Minibinder variants against a Chryseobacterium DUF695 domain-containing protein

Target, a DUF695 domain-containing protein from Chryseobacterium: MELRSDIEPDLKTAENRYPGILKLILDYTAHVDLSGDEDLSVYSQLESELHSITQKNVSQYSMEWWEEEGIEVLAFRIALPDPEKVENLSPEEIEEITFRIENPVIINKDWEEQTFEEQFSLYLDNYYRQFLALNKDK

Starting binder: MRERERRLLDRVIYFFRLLAEHPQDLDILSALRRAVEDAFRFARRYGAEFLFFSARYLAKEFRIIFKEARRRARQ

Every structure and binding outcome described here is predicted by computation, and none is measured.

1. The first variant is R44M, in helix 2 of the binder, where the arginine rests against target Y123. Predicted binding is weaker than for the starting design, which remains the baseline. The variant cannot be placed reliably on the target, so its contacts are unknown. Methionine is long but uncharged, which suggests that arginine's charged tip matters on this acidic surface.

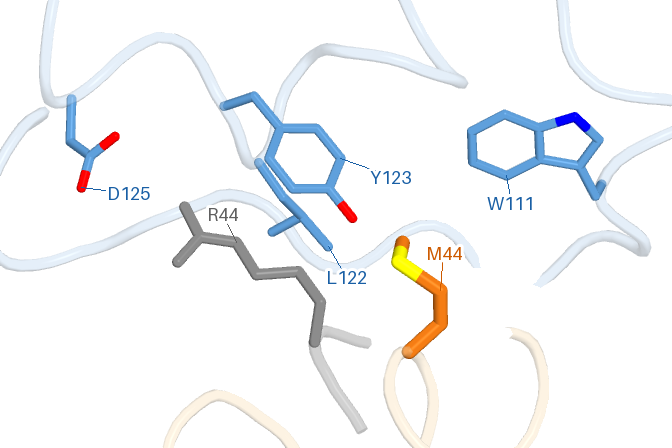
R44M overlaid on the earlier design's pose, with the old side chain in gray, the new one in orange and target W111, L122, Y123 and D125 in blue. Throughout, dashed lines are the polar contacts of just the one model drawn; the discussion ignores those that don't recur across predictions.

2. R33K changes a helix 2 arginine that forms a salt bridge with target D33 and lies against target W65 and W66. Predicted binding is essentially unchanged, and the baseline stays. The lysine keeps the bridge and the W66 contact, though not the one with W65, so either cation appears adequate in this setting.

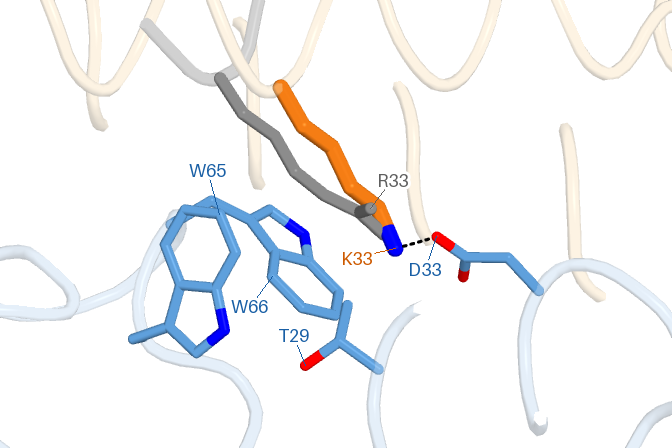
R33K with target T29, D33, W65 and W66.

3. R45S replaces a helix 2 arginine that touches target I107 and hydrogen-bonds to its backbone. Predicted binding is much stronger, and this variant becomes the baseline. S45 makes a backbone-to-backbone hydrogen bond with target N108 and also bonds to target Q114. Binder R4, R44 and Y46 gain contacts with target D110, V73 and N108, respectively, while binder R74 loses its bridge to target E38. The smaller residue probably lets this end of the helix settle against the target loop.

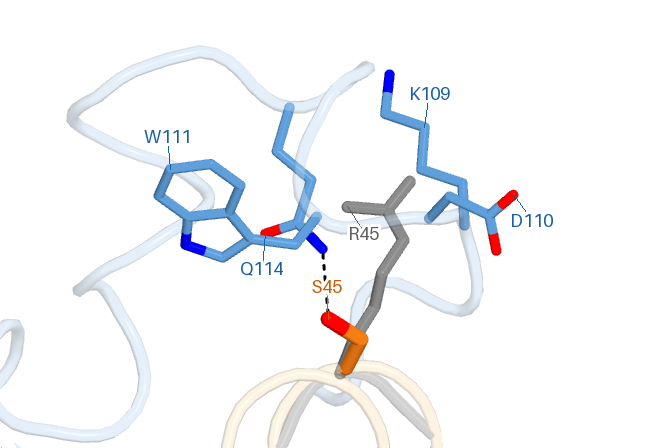
R45S, with the old binder overlaid on the new pose, beside target K109, D110, W111 and Q114.

4. F62G removes a helix 3 aromatic ring that has no consistent contact with the target. The result is stronger predicted binding, and the baseline is now R45S+F62G. The glycine makes no consistent contact either; binder F40 loses its packing with target W66, and binder A59 and K60 lose contacts with target E67. These changes do not explain the gain.

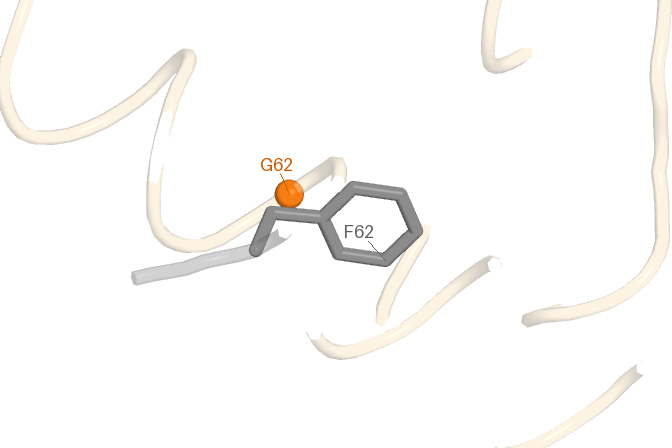
F62G, with no target residue near enough to show.

5. R41F edits a helix 2 arginine that pairs with target E72 and packs against both E72 and target W111. Predicted binding becomes much weaker, and the edit is dropped. The phenylalanine retains only W111, and binder S45 loses its hydrogen bonds to target N108 and Q114. The salt bridge may help hold this whole stretch in place.

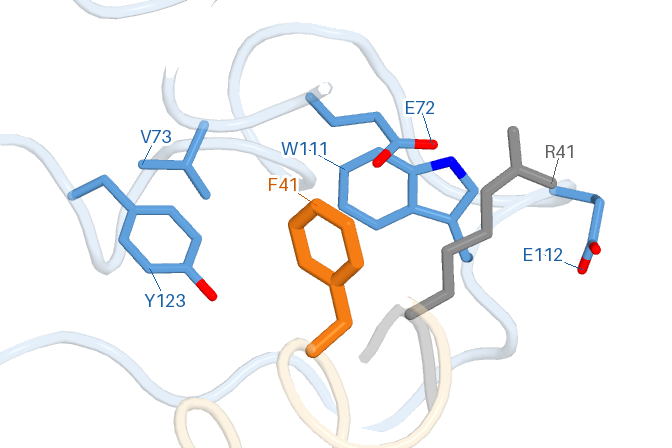
R41F among target E72, V73, W111, E112 and Y123.

6. E37Q neutralizes a helix 2 glutamate that sits against target W65, G70 and I71, hydrogen-bonds to the I71 backbone and lies near the like-charged target E72. Predicted binding is much weaker, so the baseline holds. No dependable bound arrangement emerges. A carboxylate is a good acceptor for backbone amides, which may outweigh any repulsion from E72.

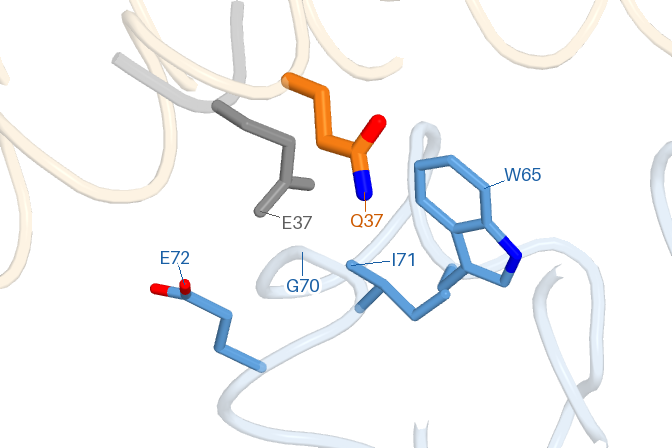
E37Q overlaid on the earlier design's pose, with target W65, G70, I71 and E72.

7. Y46N shortens a helix 2 tyrosine that lies along target N108, K109 and D110 and hydrogen-bonds to the backbone and side chain of D110. This gives weaker predicted binding and is not kept. The asparagine has no lasting target contact, and the bridge from binder R4 to target D110 disappears. Asparagine is probably too short to span the loop.

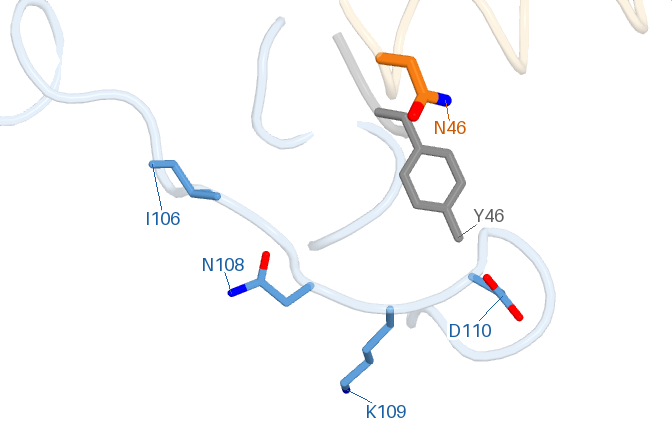
Y46N beside target I106, N108, K109 and D110.

8. R33K is now made on R45S+F62G, where the arginine still bridges to target D33 and touches target W65 and W66. Predicted binding is stronger, making R33K+R45S+F62G the baseline. The lysine preserves these contacts, while binder L29 gains packing with target D33 and W66, and binder L32 with W66. Its slimmer tip may make room for the leucines, although the unchanged outcome in variant 2 suggests that the benefit depends on the surrounding sequence.

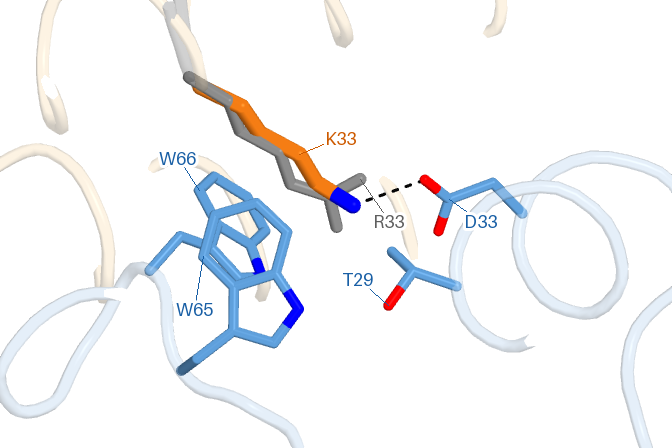
R33K near target T29, D33, W65 and W66.

9. Y46N is applied to this baseline, in which the tyrosine again covers target N108, K109 and D110 and hydrogen-bonds to D110. Predicted binding comes out much weaker, and the tyrosine stays. The asparagine does not engage the target, binder R4 loses its bridge to D110, and binder L29 and L32 leave target W66. The tyrosine's reach seems to matter in both backgrounds.

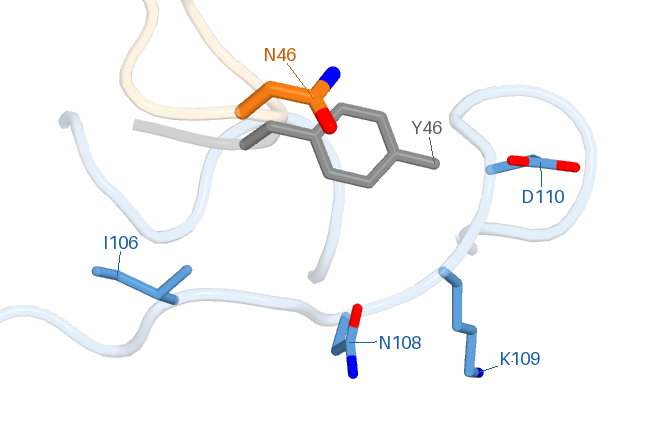
Y46N with target I106, N108, K109 and D110.

10. R44F puts a ring in place of the helix 2 arginine, which now forms a salt bridge with target E72 and packs against target V73, W111 and Y123. With much weaker predicted binding, the variant is set aside. Its position on the target is uncertain. Despite the aromatic neighbors, a ring apparently cannot replace a flexible chain that offers both packing and charge.

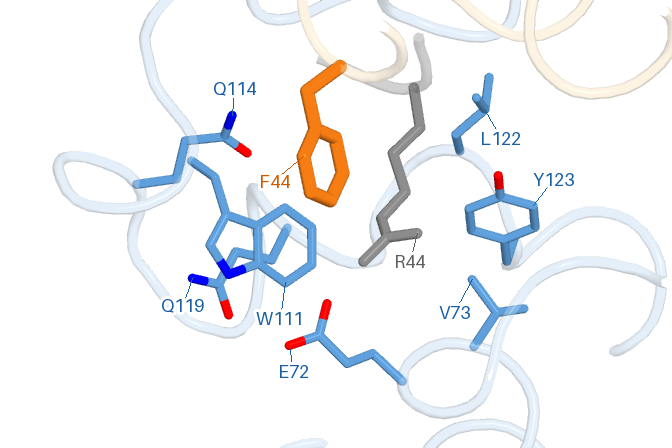
R44F overlaid on the earlier design's pose, with target E72, V73, W111, Q114, Q119, L122 and Y123.

11. R44P replaces the same arginine, with its contacts to target E72, V73, W111 and Y123. Predicted binding is again much weaker, leaving the baseline as it is, and the complex has no reliable geometry. Like methionine and phenylalanine, proline lacks the charge. It also lacks a backbone amide hydrogen and may distort helix 2.

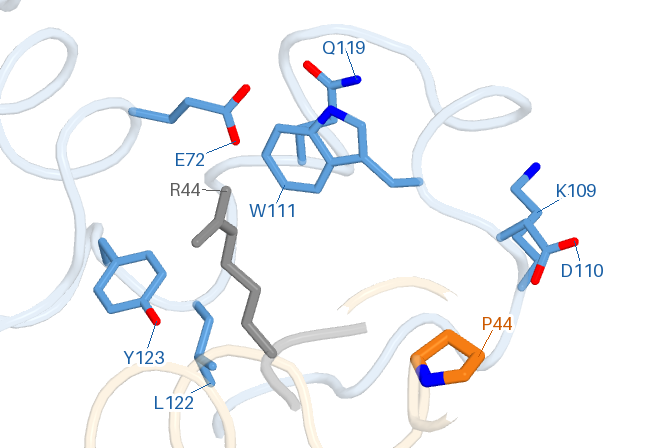
R44P overlaid on the earlier design's pose, with target E72, K109, D110, W111, Q119, L122 and Y123.

12. S45M lengthens the helix 2 serine that hydrogen-bonds to target N108 and Q114. The variant shows much weaker predicted binding and is discarded. Methionine only grazes target K109, W111 and Q114, and binder R4, R41 and Y46 lose contacts with target D110, E112 and N108, respectively. Since arginine also ranks well below serine here, the site probably suits a small polar residue.

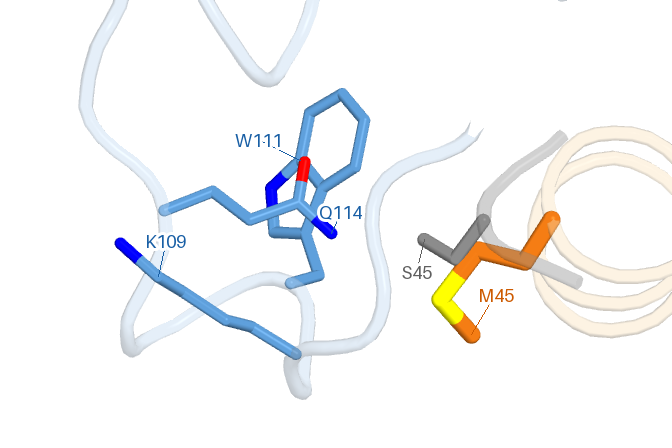
S45M beside target K109, W111 and Q114.

13. R41Y changes the helix 2 arginine that rests on target W111 and now bridges to target E72 and E112. Predicted binding is much weaker, so the arginine is retained. The prediction settles on no trustworthy placement. Taken with R41F, this suggests that a neutral ring, even with a hydroxyl, is a poor partner for these glutamates.

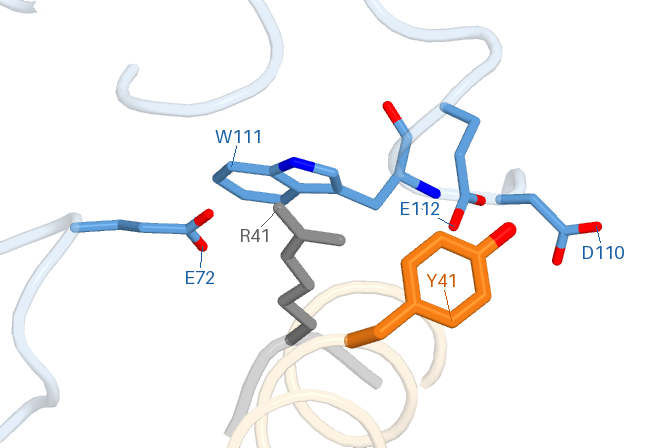
R41Y overlaid on the earlier design's pose, with target E72, D110, W111 and E112.

14. Y46R substitutes a cation for the helix 2 tyrosine that packs along target N108, K109 and D110. Much weaker predicted binding follows, and the baseline stands. The arginine hydrogen-bonds to N108 and forms a salt bridge with D110, but does not reproduce the packing. Binder L29 and L32 also lose target W66. As with asparagine, polar groups alone seem unable to replace the tyrosine's broad ring.

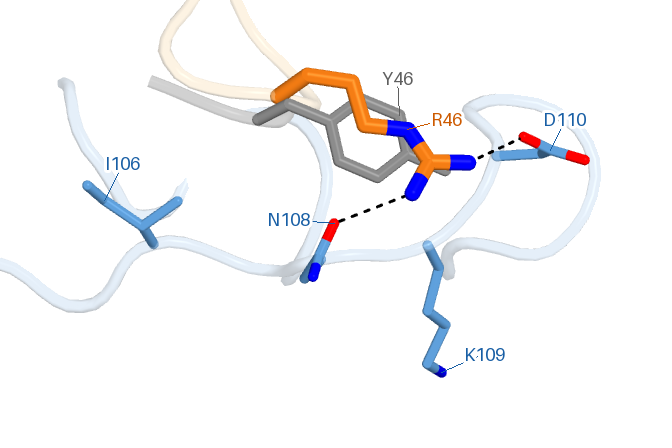
Y46R with target I106, N108, K109 and D110.

15. F66L trims a helix 3 phenylalanine that leans on target D33. Predicted binding is weaker, and the edit is not carried forward. Leucine makes no persistent target contact, binder L26 loses D33, and binder R70 loses its hydrogen bond to the backbone of target V32. The larger ring may brace this end of the interface.

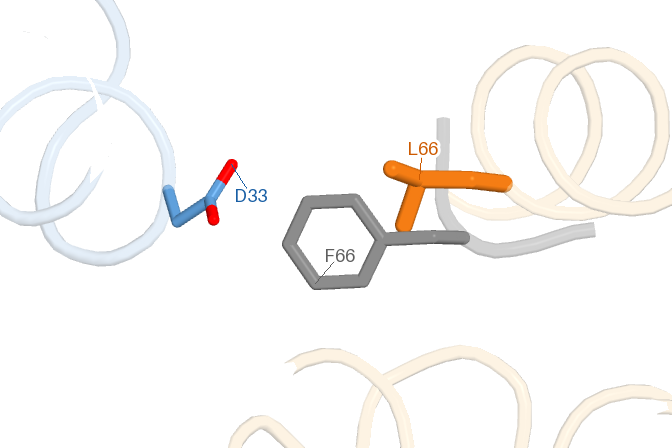
F66L next to target D33.

16. F66K places a positive charge where the same phenylalanine touches target D33. Predicted binding is much weaker, and the phenylalanine remains. The lysine forms a salt bridge with D33, but binder L29, L32 and R63 all lose their packing with target W66. The added charge pair probably does not make up for the ring's support of its neighbors.

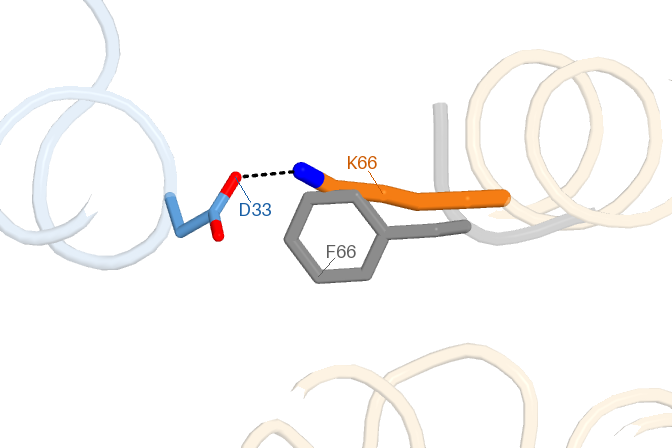
F66K next to target D33.

The best design overall is variant 8, R33K+R45S+F62G, with much stronger predicted binding than the start and a confidently modelled interface.

Final binder: MRERERRLLDRVIYFFRLLAEHPQDLDILSALKRAVEDAFRFARSYGAEFLFFSARYLAKEGRIIFKEARRRARQ

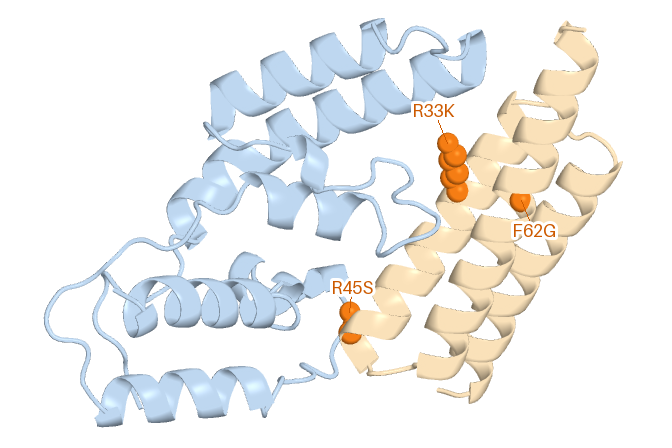
The final complex, with the target in pale blue, the binder in pale orange and the side chains that differ from the start as orange spheres.

Against this target, the predictions favor an interface carried by binder helix 2. They favor arginines at binder positions 41 and 44, which pair with target glutamates and pack around target W111, and glutamate at 37 to bond with the backbone of target I71. At the target loop from N108 to D110, they favor a small serine at binder position 45 beside a tyrosine at 46. Near target D33 and W66, phenylalanine is preferred at binder position 66, as is lysine at binder position 33 once R45S+F62G is present. Glycine is preferred over phenylalanine at binder position 62, for reasons the contacts leave open.

In the binder, the predictions disfavor neutralizing position 37, uncharged replacements at 41 or 44, long side chains at 45, and loss of the rings at 46 or 66, even when the replacement makes a new salt bridge.